Scientist: The surface our nanobody covers joins a strand and loop near the target's N-terminus to a helical face. The target is a bacterial DUF4160 domain-containing protein: MPTILRIGRYQFKFFSNERGEPPHIHVKAGDQEAKFWLSPPGVASNYGFKSHELKEIRQIIQAYQADFLEAWDEYFG

The starting nanobody, numbered sequentially along its chain, is: DVQLQASGGGSVQAGGSLRLSCVASQNLDSAYVLGWYRQVPGSQRERVALIFRTLTSYAGSVEGRFTISRDNAKNSIYLQMNNLKPEDSAVYYCRAASRSAYWGQGTQVTVSS

Here is the predicted structure of the unmutated complex.
Amino acid sequence: MPTILRIGRYQFKFFSNERGEPPHIHVKAGDQEAKFWLSPPGVASNYGFKSHELKEIRQIIQAYQADFLEAWDEYFG
Amino acid sequence: DVQLQASGGGSVQAGGSLRLSCVASQNLDSAYVLGWYRQVPGSQRERVALIFRTLTSYAGSVEGRFTISRDNAKNSIYLQMNNLKPEDSAVYYCRAASRSAYWGQGTQVTVSS
């Protein structure tokens, strides 16, 4: 459950029960949570984020895709 | 494609201030995550500050002392560094990333006690 990146109120994390799935990352902000695939970046599920927030998150994930994939391999590879 | 030129480093006494600048060769639209990183020889490059639109974050060791900002009209990213400490001595690099990531060449900051 380590936080890989924080920016503004968004926290990007891996969860411990995500082995066996394609690379993905969770983003939390207060009570809002979403899951995004990393390759290619795209929303998998969304609980409470608005459309413009999902767009922001996707852009951040795109900018950090290589870093997130490297971290995924370190935790789950 | 994007070239970044970092400047503003130098030598300063502990407690002093410096302002780093990073000028991009072209306009950086709102999709870019912009940041400053630092590295001492023999260590990994450390994330210092990020800005994405109005969202910011800082390493805990610099929070309250450093401020990242941007000026879109000048294609520039800034890092205001106040109350500098010897442990802030490093080469500072700016980064701009969207679909690809681009790095500046670095600027040396040396803080003496």
């Amino acid at each position: 459950m380590p936080t890989i990146l924080r920016i503004g109120r968004y926290q990007f994390k891996f969860f411990s029960n995500e082995r066996g799935e394609p690379p993905h990352i969770h983003v939390k902000a207060g009570d809002q949570e979403a899951k995004f695939w990393l390759s290619p970046p795209g929303v998998a599920s969304n609980y409470g984020f608005k459309s413009h927030e999902l767009k922001e998150i996707r852009q951040i994930i795109q900018a950090y895709q290589a870093d997130f994939l490297e971290a995924w391999d370190e935790y789950f590879g | 494609d994007v070239q970044l030129q970092a400047s503003g480093g130098g030598s300063v006494q502990a407690g002093g201030s410096l302002r780093l600048s990073c000028v991009a060769s072209q306009n950086l639209d709102s999709a870019y995550v912009l940041g400053w990183y630092r590295q001492v020889p023999g260590s990994q490059r450390e994330r210092v500050a990020l800005i994405f639109r109005t969202l910011t974050s800082y390493a805990g060791s610099v929070e309250g002392r450093f401020t990242i900002s941007r000026d879109n009209a000048k294609n520039s990213i800034y890092l205001q560094m106040n109350n500098l400490k010897p442990e802030d001595s490093a080469v500072y690099y700016c980064r701009a990333a969207s679909r690809s990531a681009y790095w500046g060449q670095g600027t040396q900051v040396t803080v003496s006690s």

Colleague: CDR2 lies along the strand and reaches the helix, which CDR1, CDR3 and framework residues also meet. Every structure and binding outcome here is computed, not measured.

Scientist: Take A31I+L50F+S57I. In CDR1, A31 grazes target Q59. In CDR2, L50 rests against target L5, I7 and Y64, and S57 hydrogen-bonds to target R6's backbone. Gain, loss or neutral?

Colleague: A large predicted loss, with no reliable pose. Isoleucine lacks serine's hydroxyl, and phenylalanine may crowd the interface, but their effects are inseparable.

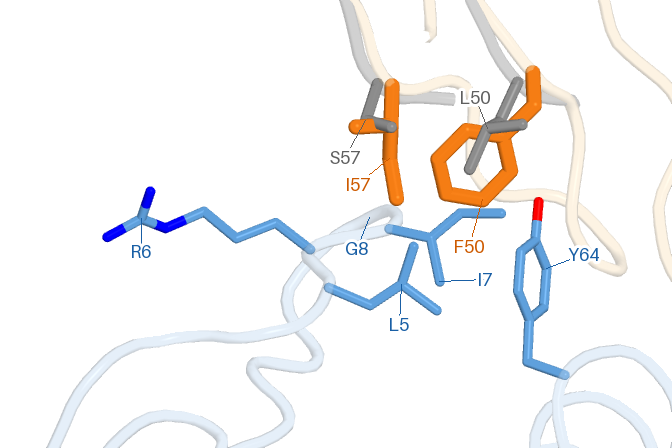
L50F and S57I overlaid on the earlier pose near target L5, R6, I7 and Y64, with old side chains gray, new ones orange and target residues blue. Dashes in these pictures mark polar contacts in a single prediction; the text counts only contacts that most of the models share.

Scientist: Should L50Y+L55Y+S98Y go forward? Besides L50, it replaces CDR2's L55, against target G8 and Y10, and CDR3's S98, backbone-bonded to target A63.

Colleague: No; predicted binding falls sharply, and the placement becomes uncertain. Three added rings may be too bulky.

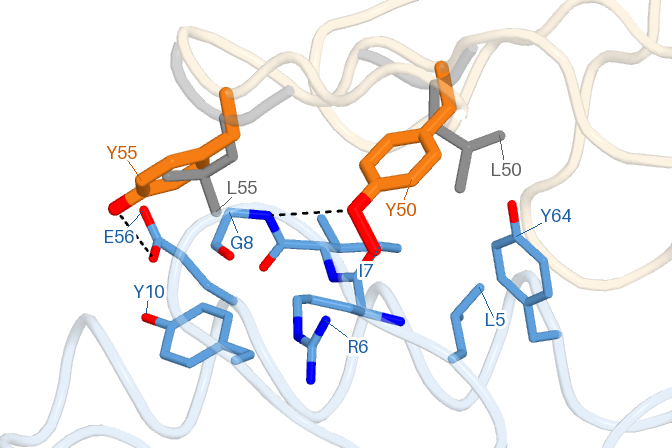
L50Y and L55Y near target L5, I7, G8, Y10 and Y64.

Scientist: CDR2's R53 forms a salt bridge with target E56 and a hydrogen bond with Q59. Does the R53K variant bind more tightly?

Colleague: Yes, it is predicted to, and becomes the parent sequence. Lysine keeps the Q59 bond but loses the bridge, while nanobody Y58 gains a backbone hydrogen bond to target R6. The loop may settle better along the strand.

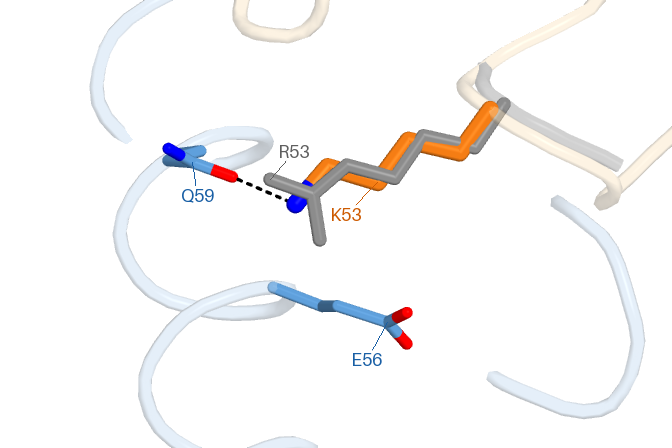
R53K beside target E56 and Q59.

Scientist: CDR3's A97 sits against target A63. Should we expect improvement from A97L?

Colleague: No, expect a decline. Leucine also reaches target Y64, but nanobody V33 loses target I60 and A63, and framework Y37 loses its hydrogen bond to Y64. The extra bulk probably displaces its neighbours.

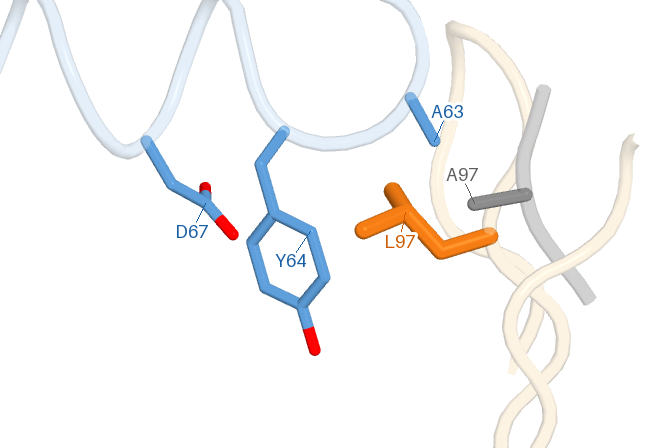
A97L beside target A63, Y64 and D67.

Scientist: F52L+S57L replaces that strand-binding serine and CDR2's F52, which lies across target E56, Q59 and I60. How would you label it?

Colleague: A heavy predicted loss, without a dependable pose. Removing both a broad ring and a hydroxyl plausibly loosens the hold on helix and strand together.

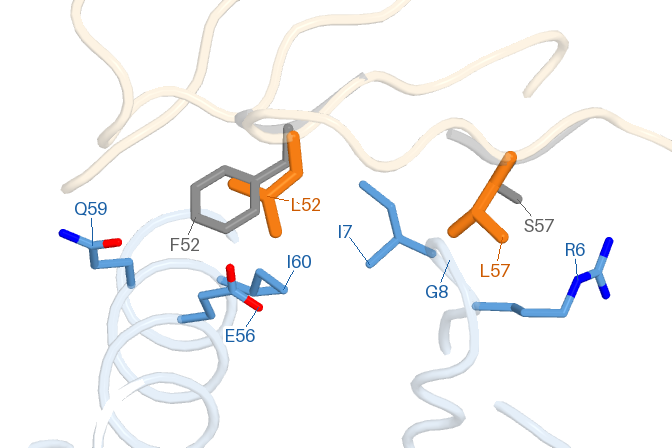
F52L and S57L overlaid on the earlier pose near target R6, I7, E56, Q59 and I60.

Scientist: Should S98K+A101P be kept? S98 has its backbone bond to target A63, while CDR3's A101 makes no lasting contact.

Colleague: Yes; modelled binding improves, and both join the parent sequence. K98 keeps the backbone bond, P101 stays off the target, and nanobody L50 gains contact with target L5. Proline might stiffen CDR3, but neither substitution can be credited alone.

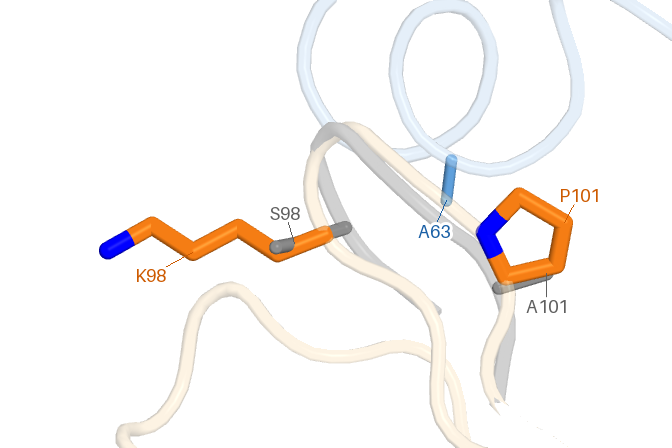
S98K and A101P with target A63.

Scientist: CDR3's R99 only brushes target Q62. Does R99L bind more tightly than the parent sequence?

Colleague: No, about as tightly in the prediction, so R99 stays. Leucine settles against Q62, but covering an exposed polar residue probably earns little.

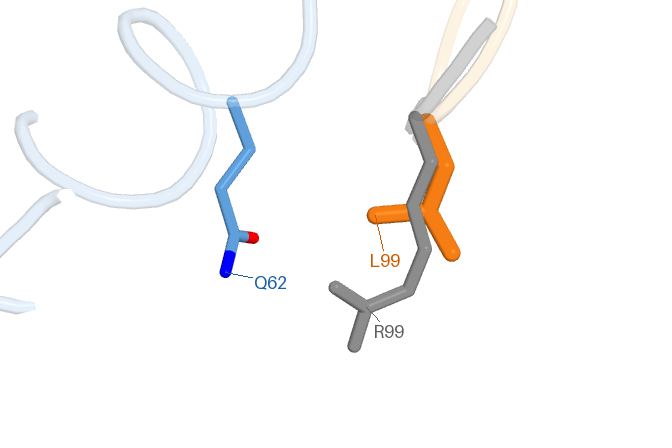
R99L beside target Q62.

Scientist: Within CDR2, L50 contacts target L5 and I7, I51 skims I7, and L55 covers G8 and Y10. Would L50Y+I51R+L55M be an improvement?

Colleague: No, expect a steep decline, with no convincing pose. Position 51 usually faces into a nanobody's fold, where arginine could be disruptive, though tyrosine's bulk is also suspect.

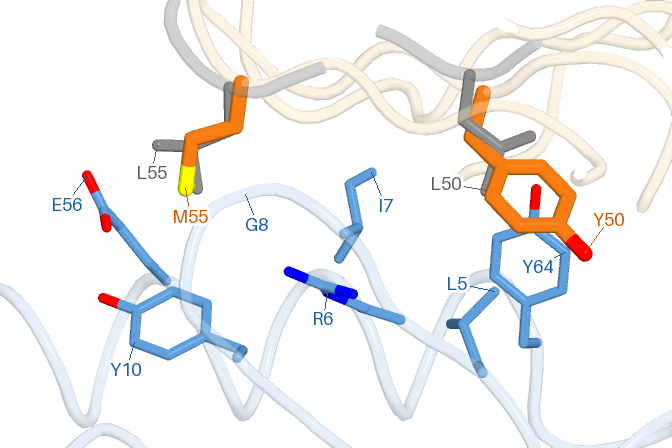
L50Y and L55M near target L5, I7, G8, Y10 and Y64.

Scientist: A31G removes the methyl from the alanine grazing target Q59. Gain, loss or neutral?

Colleague: Neutral, as computed, and it is not adopted. Glycine still grazes Q59, suggesting the methyl adds little. Nanobody Y58 loses its bond to target R6, so that bond alone is an unconvincing explanation for R53K's result.

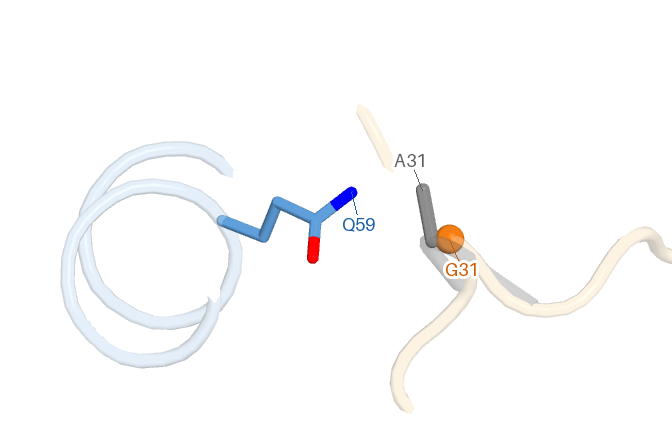
A31G beside target Q59.

Scientist: Should L55K go forward, replacing the leucine over target G8 and Y10?

Colleague: It's optional; predicted binding is essentially unchanged, and leucine stays. Lysine keeps those contacts, adds target I7 and forms a salt bridge with E56, while nanobody F52 also reaches I7. The cost of shedding water from the charges may cancel the benefit.

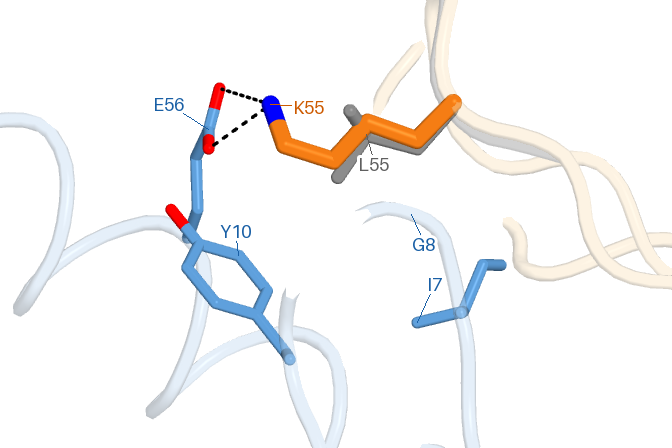
L55K among target I7, G8, Y10 and E56.

Scientist: CDR1's V33 contacts target I60, A63 and Y64, K53 bonds to Q59, and R99 brushes Q62. Does V33L+K53R+R99T bind more tightly?

Colleague: Yes, by prediction, and it becomes the parent sequence. L33 covers target A63 and Y64 but not I60, R53 regains the E56 bridge, and T99 rests on Q62. Framework R47 replaces Y37 in bonding to Y64. Nanobody S57 gains target I7, while R47 and L50 loosen from L5. The fit seems to shift collectively; since lysine did better earlier, arginine cannot simply take the credit.

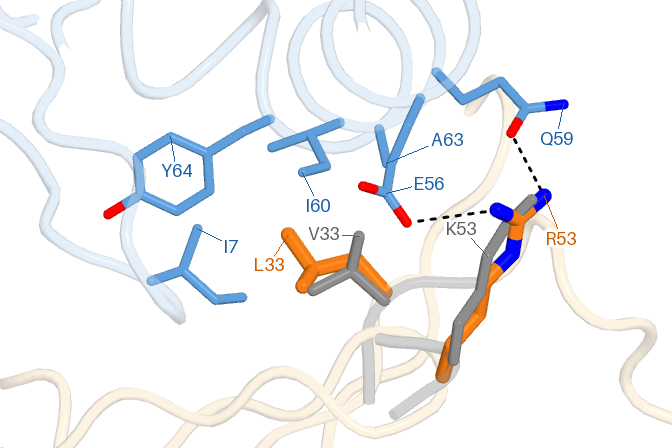
V33L and K53R near target E56, Q59, I60, A63 and Y64.

Scientist: S57 now touches target I7 while bonding to R6's backbone. Should we expect S57Y to help?

Colleague: No, expect weaker binding. Tyrosine lies against R6 and I7, but the hydrogen bond disappears. Its hydroxyl probably sits too far out to replace serine's.

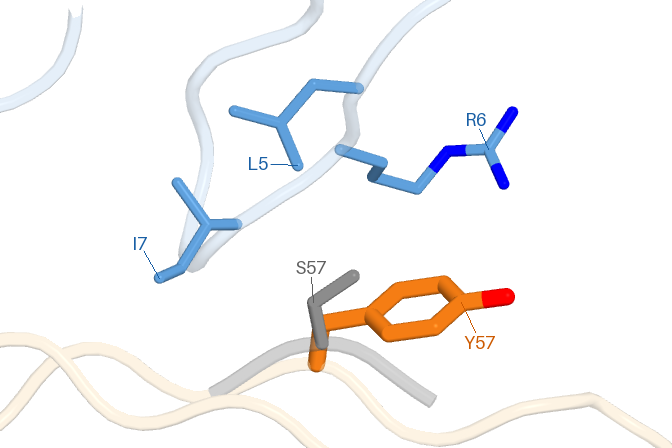
S57Y beside target L5, R6 and I7.

Scientist: S57M+A97G changes the same serine and A97, now only lightly touching target A63. What's the label?

Colleague: A large computed loss. Methionine contacts target R6 and I7 without the hydrogen bond, G97 still skims A63, and nanobody T99 leaves target Q62. The missing bond probably matters again, and glycine may loosen CDR3.

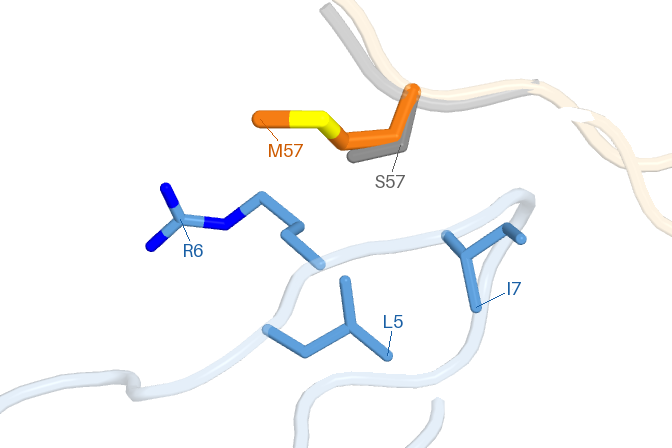
S57M beside target L5, R6 and I7.

Scientist: Should R53L+R95V+T99I go forward? R53 engages target E56 and Q59, CDR3's R95 forms a salt bridge with D67, and T99 meets Q62.

Colleague: No; it is predicted to undermine binding badly, leaving no trustworthy pose. Hydrocarbon side chains cannot pair with those acidic residues, which likely contributes.

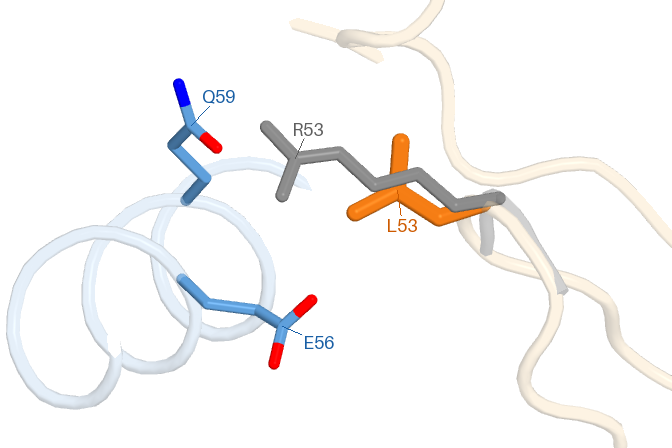
R53L overlaid on the earlier pose beside target E56 and Q59.

Scientist: L50 now makes only glancing contact with target L5, I7 and Y64. Does L50V bind more tightly?

Colleague: No, far less tightly in the prediction. Valine still skims L5 and I7 but misses Y64, and nanobody T99 loses target Q62. Such small contact changes hardly explain the drop; perhaps leucine's length fills the space between strand and helix.

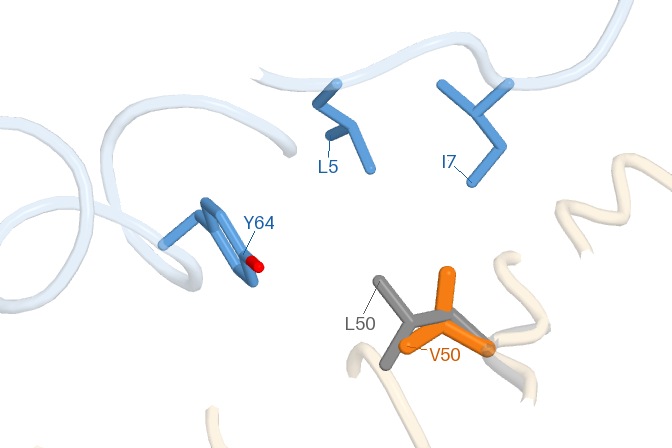
L50V among target L5, I7 and Y64.

Scientist: L50F+R53Y+A97T replaces that leucine, the arginine at target E56 and Q59, and the alanine near A63. Should we expect improvement?

Colleague: No, expect a severe decline, with the pose unresolved. Crowding at 50 or 97 and the lost charge at 53 are all plausible causes.

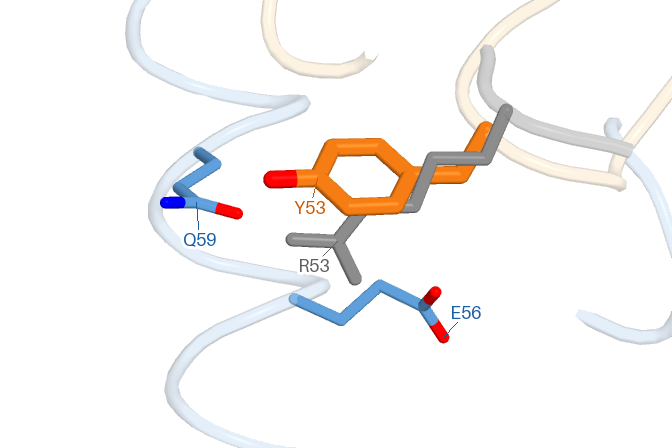
R53Y overlaid on the earlier pose beside target E56 and Q59.

Scientist: L33V+R53K+K98S restores earlier residues. L33 covers target A63 and Y64, R53 holds E56 and Q59, and K98 brushes Q62 and A63. Gain, loss or neutral?

Colleague: A predicted loss. V33 regains target I60, S98 bonds to A63's backbone, and K53 keeps only Q59. Nanobody Y37 takes Y64 back from R47, while R47 and L50 close onto target L5 and I7. Despite those recovered contacts, the parent's combination seems to fit better.

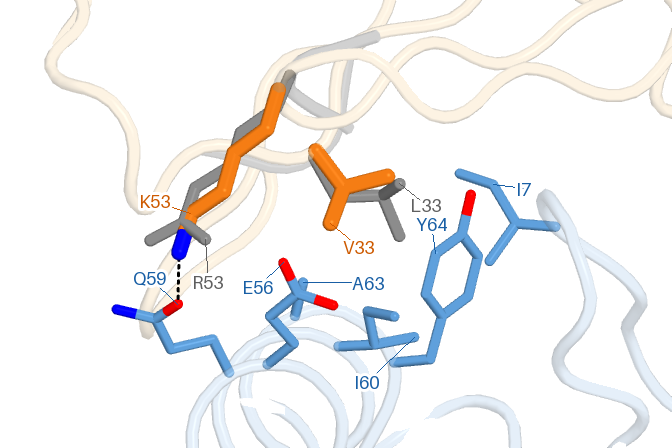
L33V and R53K near target E56, Q59, I60, A63 and Y64.

Scientist: Should L33I+L55W+T56D be kept? L33 meets target A63 and Y64, L55 covers I7, G8 and Y10, and CDR2's T56 bonds backbone to backbone with G8.

Colleague: No; modelled binding is far weaker, and no pose is credible. Tryptophan's bulk or aspartate's charge may disturb the close approach to G8, though isoleucine could contribute too.

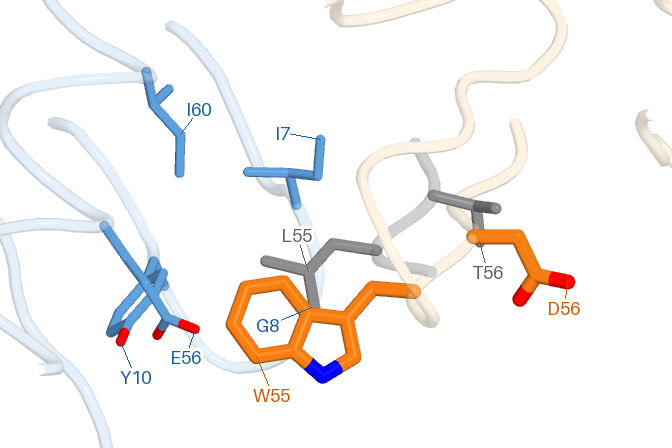
L55W and T56D near target I7, G8, Y10, E56 and I60.

Scientist: Which design comes out best?

Colleague: The one carrying V33L+S98K+R99T+A101P, with a confidently modelled interface and much better predicted binding than the start: DVQLQASGGGSVQAGGSLRLSCVASQNLDSAYLLGWYRQVPGSQRERVALIFRTLTSYAGSVEGRFTISRDNAKNSIYLQMNNLKPEDSAVYYCRAAKTSPYWGQGTQVTVSS

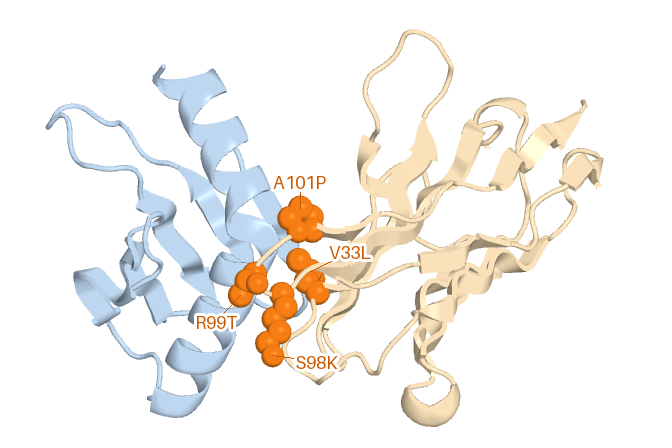
The final complex, with the target pale blue, the nanobody pale orange and side chains differing from the start as orange spheres.

Scientist: So what does this target want from a binder?

Colleague: Along the strand and loop, the predictions favor a small hydrogen-bonding serine at nanobody position 57 for target R6, T56's backbone against G8, and leucine or lysine at 55 over I7 and Y10. Between strand and helix, they favor leucine at 50.

On the helix, the best design places L33 over target A63 and Y64, R47 bonding to Y64 and to I4's backbone, and F52 across E56, Q59 and I60. Positive side chains suit 53, near target E56 and Q59, and 95, opposite D67, although 52 and 95 change only in combinations. Positions 31 and 99 appear tolerant.

The predictions argue against shortening 50, enlarging 57 or 97, and combinations that put rings at 50 or strip the positive charges. They favor a matched fit across strand and helix over simply adding contacts.